Client: How can a nanobody grip a small helical surface where greasy side chains lie among charged and polar ones? My target is an AlpA family transcriptional regulator from Comamonadaceae.

Target sequence: MNMQASTALPPVHRISTACEKLAISRATIYRMAKAGTIEIIKVGKGSARVTDASLRQLLTSKIVAPD

Starting nanobody: QVQLQESGGGLVQAGGSLRLSCAASGRISSFNALGWYRQAPGKERELVATIHRSLFLIYADSVRGRFTIARDNAKNTVYLQMNSLNPEDTAVYYCNAERSVGSGGGHEEYWGQGTQVTVSS

Here is the predicted structure of the unmutated complex.
Amino acid sequence: MNMQASTALPPVHRISTACEKLAISRATIYRMAKAGTIEIIKVGKGSARVTDASLRQLLTSKIVAPD
Amino acid sequence: QVQLQESGGGLVQAGGSLRLSCAASGRISSFNALGWYRQAPGKERELVATIHRSLFLIYADSVRGRFTIARDNAKNTVYLQMNSLNPEDTAVYYCNAERSVGSGGGHEEYWGQGTQVTVSS
Repeated sequence: MNMQASTALPPVHRISTACEKLAISRATIYRMAKAGTIEIIKVGKGSARVTDASLRQLLTSKIVAPD
Repeated sequence: QVQLQESGGGLVQAGGSLRLSCAASGRISSFNALGWYRQAPGKERELVATIHRSLFLIYADSVRGRFTIARDNAKNTVYLQMNSLNPEDTAVYYCNAERSVGSGGGHEEYWGQGTQVTVSS
């Protein structure tokens, strides 16, 4: 597998892609970012992305609600 | 149209606990995400805790370890157990629900009217 990890920036996702992966609204994505549970970066005018690292951290810390 | 009604707010001393309830008029199993948000005077509404249909949980850093969100599908109710409360938790707490509509990423979002939580020192 060709991996450009040593010289490439970490992957990011479009907001719409993050919404689809998490099954939540764009508004909730921004509320999560403000709450510190995911990281959004601006990659240009009118363009924002969710960092892949923050999505992985969120999903690996998943907690099942107690019964 | 779904209606959400919060209850359980009130005045509590610092270090105390409260449990908020949010009763829904529709089936809460139909929602992708259910949660609690809060708004303190002079601040924007902020996420406190959410529970996703797949049992994925999100907590704001400021409440992690102190607050617990839970759902009871049979009672159509979402709960927020709040422990170790401090004055900075003083806010109006709002129940929120959202679900997908269609295949294109559209969502419906519903809010309750809010319940006041006041934490005195």

Consultant: It has to cover nonpolar surface while finding partners for the polar groups it buries. All structures and outcomes here come from computation, not measurement. Numbering is sequential along each chain, with no antibody scheme. Each candidate is compared with the template, the best design so far.

Client: What do L55Y and L57I do in CDR2?

Consultant: Together they are predicted to be neutral. Neither the starting design nor this candidate has a reliable binding mode, so there are no contacts to interpret. The template stays.

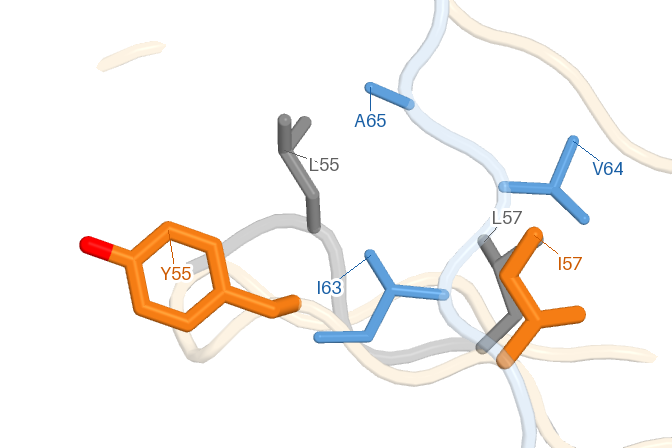
L55Y and L57I near target Ile63, Val64 and Ala65, with old side chains gray, new ones orange and target residues blue. In every panel, a dashed line is a polar contact in that particular model; the discussion ignores those that don't recur across predictions.

Client: And S54A with L55G?

Consultant: Predicted affinity increases, and both enter the template. A defined complex emerges, with both residues grazing target Lys62 and the glycine also brushing target Val64. Such light contacts suggest relief of crowding or a changed loop shape, though neither substitution can be credited alone.

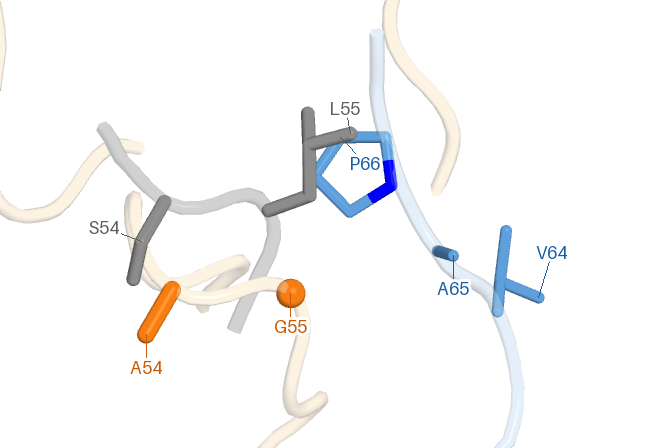
S54A and L55G near target Val64, Ala65 and Pro66.

Client: What about A54N?

Consultant: It is predicted to weaken binding. Asparagine loses alanine's light touch on target Lys62, and binder His52 loses its hydrogen bond to the target Leu22 backbone. The larger, polar group may unsettle the loop.

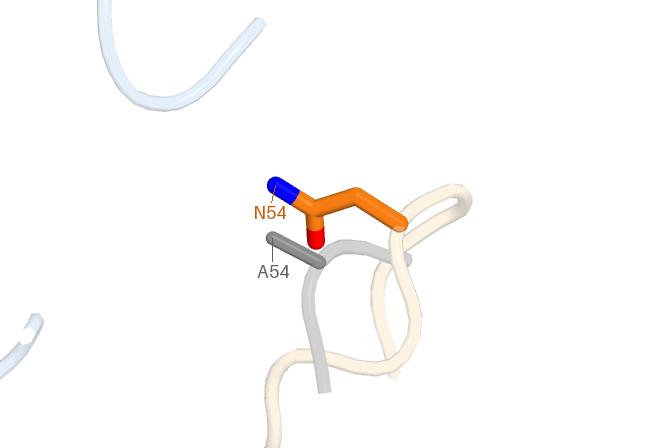
A54N, with no target residue close enough to draw.

Client: How does I58W fare?

Consultant: It is predicted to strengthen binding and is carried forward. Isoleucine rests against target Met32, Thr37 and Leu58. Tryptophan keeps these, reaches target Leu22 and hydrogen-bonds to the target Leu58 backbone, so its broad ring and NH seem to suit this mostly nonpolar patch. The binder Tyr59 backbone also gains a hydrogen bond to target Thr37, although binder Phe56 gives up target Leu22 and Leu58.

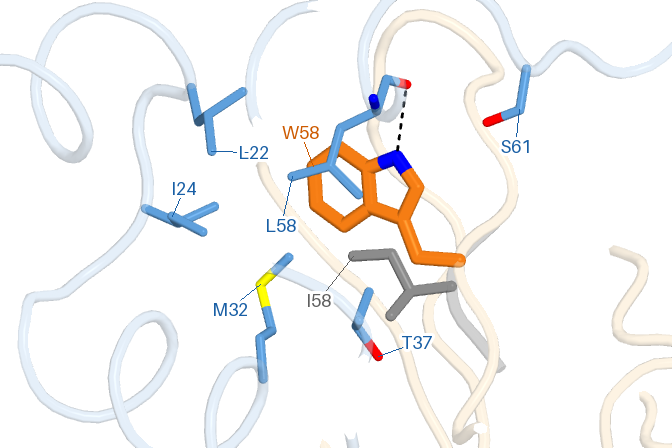
I58W among target Leu22, Ile24, Met32, Thr37, Leu58 and Ser61.

Client: And its neighbor, L57K?

Consultant: Predicted affinity is essentially unchanged, so leucine stays. This position's backbone hydrogen bond to target Ser61 disappears and lysine finds no lasting partner, suggesting that the bond contributes little.

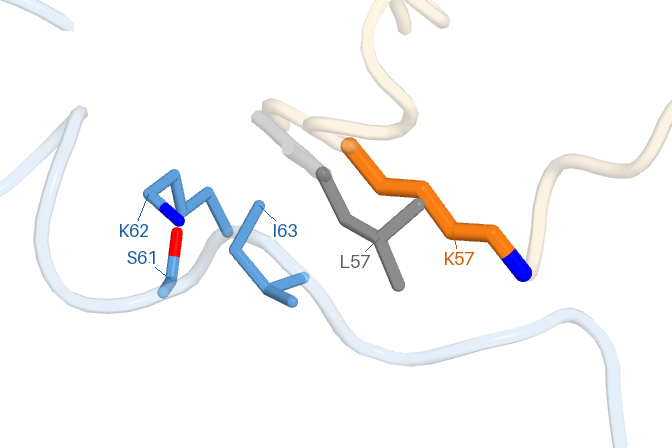
L57K near target Ser61, Lys62 and Ile63.

Client: In CDR3, what does E98Q do?

Consultant: It is predicted to be strongly deleterious. Glutamate lies against target Ile24 and hydrogen-bonds to target Thr28 and to both backbone and side chain of target Ser25. With glutamine, no reliable complex remains. This cluster probably needs a carboxylate, whose two oxygens both accept hydrogen bonds.

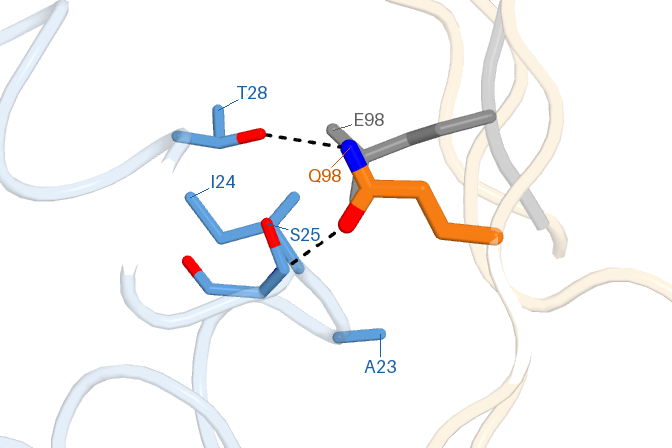
E98Q beside target Ala23, Ile24, Ser25 and Thr28.

Client: What about G55L with H107S?

Consultant: Predicted affinity decreases sharply. In the template, Gly55 skims target Lys62 and Ile63, while CDR3's His107 sits against target Ile24 and Ser25. The candidate has no dependable placement, which could reflect added bulk, lost packing or both.

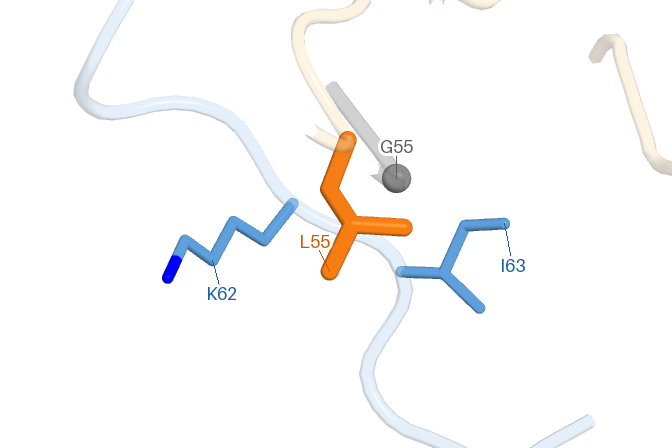
G55L overlaid on the template's pose, near target Lys62 and Ile63.

Client: And A33P, in CDR1?

Consultant: It is predicted to impair binding severely. Alanine only brushes target Ile24, so that contact hardly explains why the binding mode becomes uncertain. Proline, rigid and lacking a backbone NH, may distort the binder.

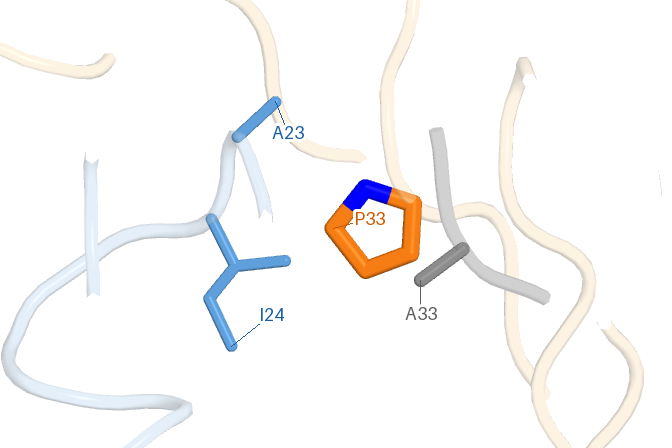
A33P beside target Ala23 and Ile24.

Client: How about G55F with H107L?

Consultant: This candidate is far inferior by the score and has no clear docking position. Phenylalanine may crowd the turn near target Lys62, or leucine may replace histidine poorly against target Ile24 and Ser25.

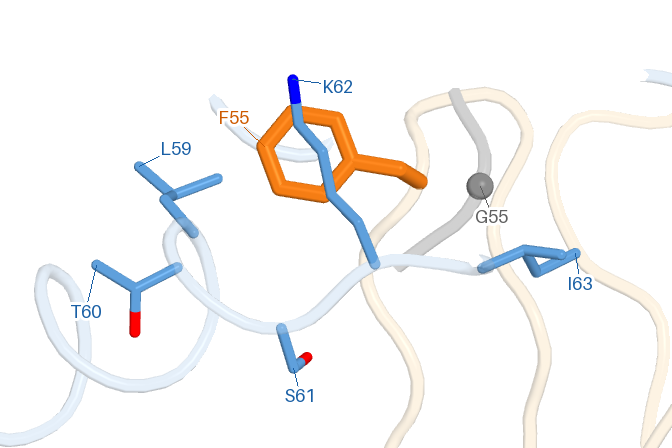
G55F overlaid on the template's pose, near target Leu59 through Ile63.

Client: What do S100L and H107R do in CDR3?

Consultant: They are predicted to weaken binding. Serine just grazes target Ala23, whereas leucine covers target Ala23, Ile24 and Ser25, and binder Asn32 gains a hydrogen bond to the target Ala23 backbone. However, binder positions 98 and 107 both lose target Ile24, and the new arginine approaches target Arg31. Charge repulsion and lost packing may outweigh the gains.

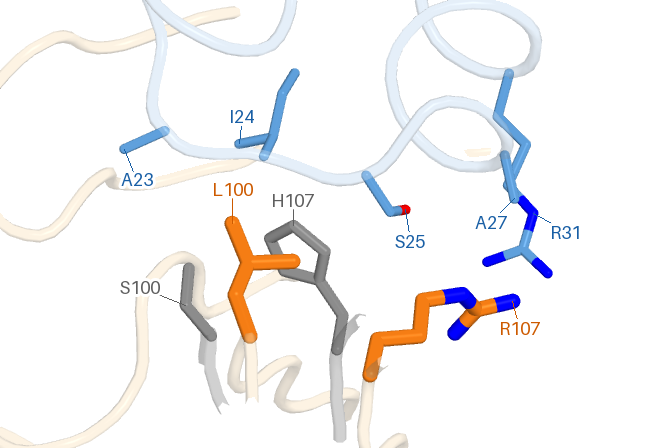
S100L and H107R near target Ala23, Ile24, Ser25 and Arg31.

Client: Back in CDR2, F56V?

Consultant: Predicted affinity decreases greatly. Valine still meets target Leu59, as phenylalanine does, but binder Trp58 loses its hydrogen bond to the target Leu58 backbone. The larger side chain may help hold the loop in position.

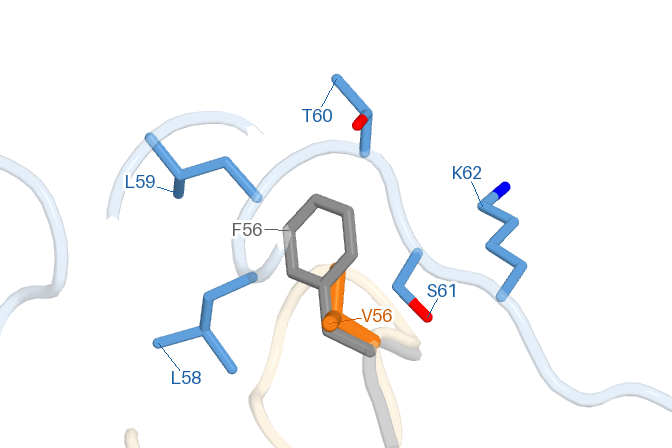
F56V beside target Leu58 through Lys62.

Client: And H107Q with E109W?

Consultant: The pair is predicted to be highly deleterious, leaving no trustworthy complex. It removes both the histidine against target Ile24 and Ser25 and the salt bridge from CDR3's Glu109 to target Arg31. Either loss could be responsible.

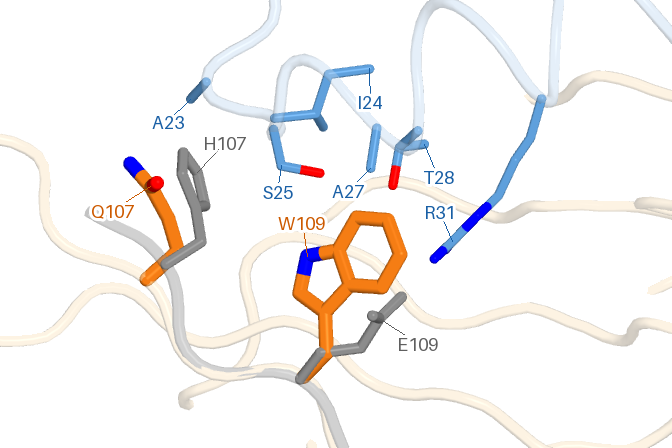
H107Q and E109W overlaid on the template's pose, near target Ile24, Ser25, Thr28 and Arg31.

Client: What happens with F56A?

Consultant: It is predicted to weaken binding greatly. Packing against target Leu59 gives way to faint contact with target Leu58 and Ser61, and binder Tyr59 loses its backbone hydrogen bond to target Thr37. A methyl group seems too small to support the loop.

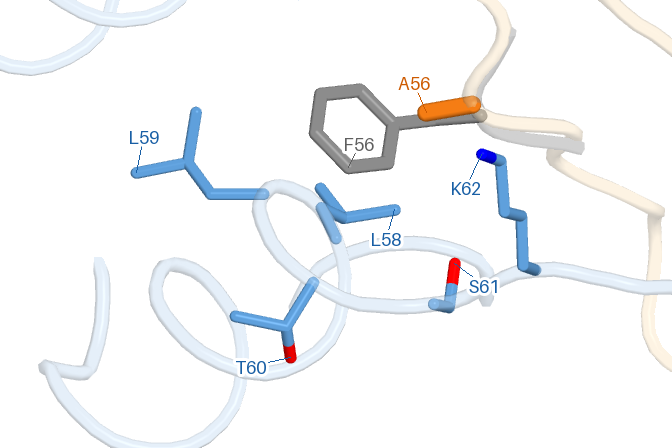
F56A beside target Leu58 through Lys62.

Client: And G55P?

Consultant: It is far inferior by the score. Glycine's light contact with target Lys62 and Ile63 gives way to an unresolved binding mode. Proline may forbid a backbone shape that glycine adopts easily.

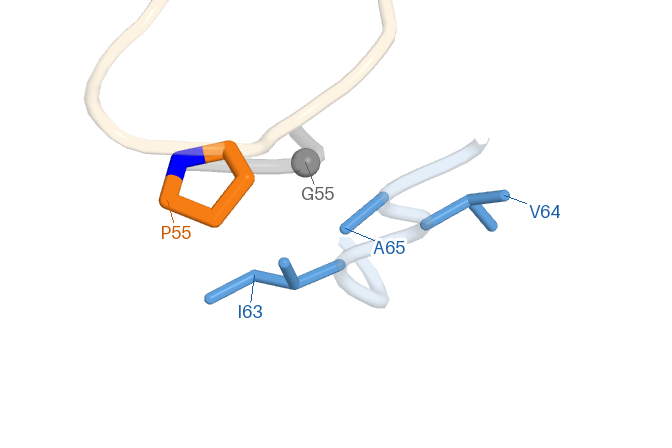
G55P near target Ile63, Val64 and Ala65.

Client: What about F56R with the reversion W58I?

Consultant: Together they are predicted to impair binding. Arginine lies along target Leu58 and Leu59 and hydrogen-bonds to their backbones, but isoleucine loses tryptophan's hydrogen bond and its reach to target Leu22 and Met32. Hydrogen bonds from binder Tyr37 to target Arg31 and from binder Tyr59 to target Thr37 also vanish. The earlier I58W result suggests that the reversion contributes.

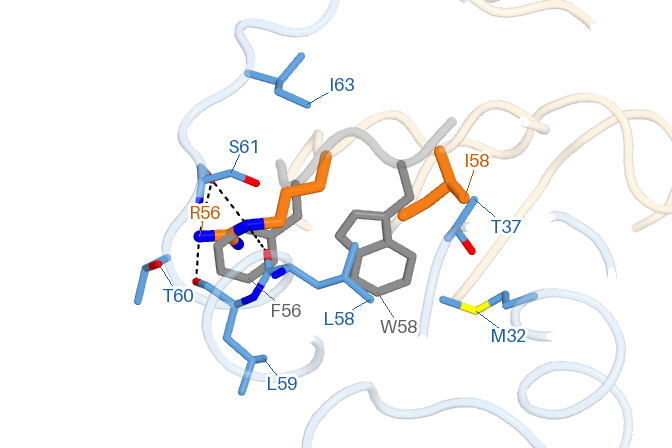
F56R and W58I among target Met32, Thr37, Leu58 and Leu59.

Client: How do A33L and F56Y fare?

Consultant: They are predicted to be beneficial, and both join the template. Leucine turns alanine's glancing contact with target Ile24 into nonpolar packing. Tyrosine keeps a ring against target Leu59 and adds a hydrogen bond to that residue's backbone. Either or both could supply the gain.

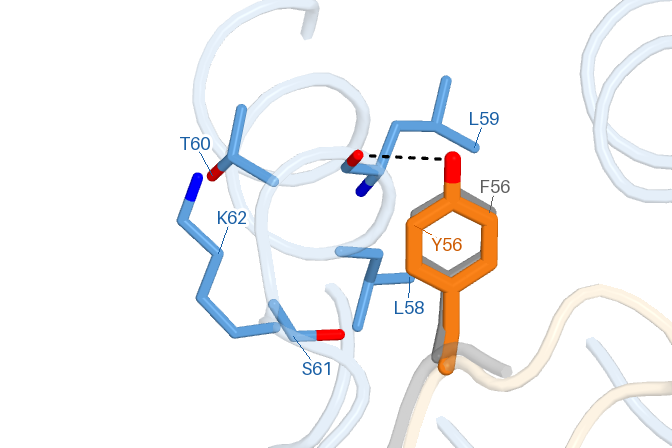
F56Y beside target Leu58 through Lys62.

Client: And Y56W with E98M?

Consultant: Predicted affinity decreases steeply, with no credible placement on the target. Tryptophan replaces the tyrosine bonded to target Leu59, and methionine cannot reproduce glutamate's hydrogen bonds to target Ser25 and Thr28. Given E98Q, losing the carboxylate may suffice, so tryptophan's own effect is unknown.

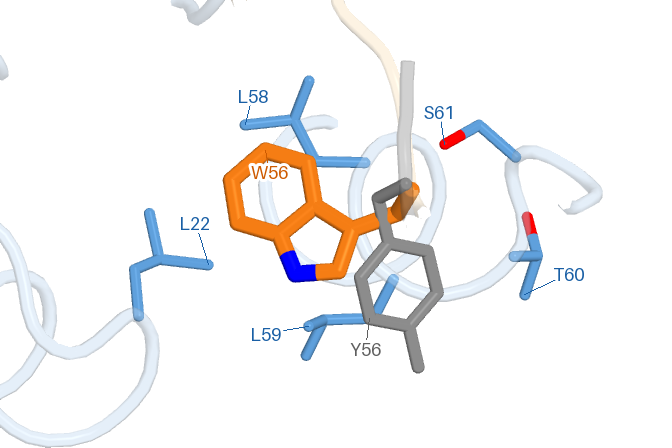
Y56W overlaid on the template's pose, near target Leu22 and Leu58 through Ser61.

Client: What does G55Y do?

Consultant: It is predicted to be strongly deleterious. Tyrosine still grazes target Lys62 but loses glycine's touch on target Ile63. That small change explains little, and the cost more likely lies in loop shape or crowding.

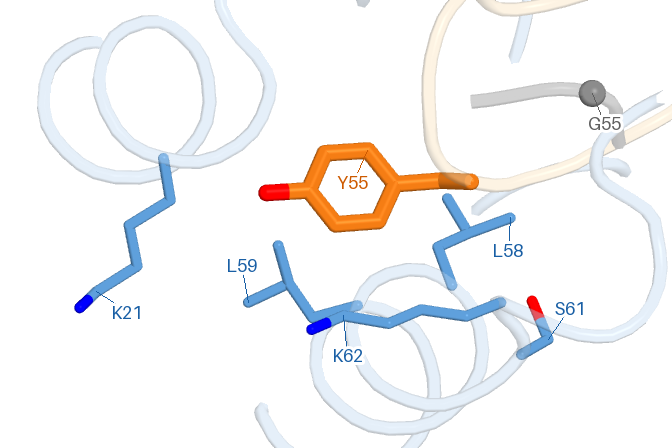
G55Y with the template overlaid on the new pose, near target Lys21, Leu58, Leu59, Ser61 and Lys62.

Client: Which design is best overall?

Consultant: The one carrying A33L, S54A, L55G, F56Y and I58W. It is far superior to the start by the score, with a confidently predicted interface.

Final sequence: QVQLQESGGGLVQAGGSLRLSCAASGRISSFNLLGWYRQAPGKERELVATIHRAGYLWYADSVRGRFTIARDNAKNTVYLQMNSLNPEDTAVYYCNAERSVGSGGGHEEYWGQGTQVTVSS

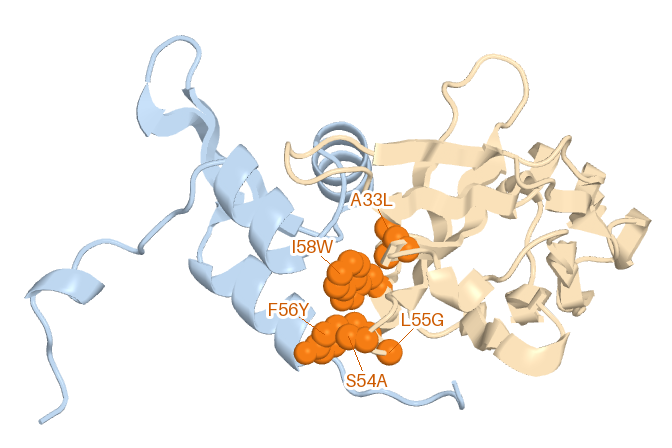
The final complex, with the target pale blue, the binder pale orange and side chains that differ from the start as orange spheres.

Client: So what does this target want from a binder?

Consultant: In CDR2, the predictions favor Trp58 against target Leu22, Met32, Thr37 and Leu58, and Tyr56 against target Leu59, each combining an aromatic ring with a hydrogen bond to the target backbone. Beside them, they favor the small Ala54 and Gly55.

Around target Ile24, Ser25 and Thr28, they favor the carboxylate of binder Glu98, with packing from binder Leu33 and His107, while binder Glu109 pairs with target Arg31. Support for those last three comes only from paired substitutions. The modelled framework adds salt bridges from Glu44 to target Lys34 and from Arg71 to target Asp67, though no candidate probes them.

On the binder, the predictions argue against bulk at 55, proline at 33 or 55, small side chains at 56, an uncharged residue at 98 and, more tentatively, positive charge near target Arg31.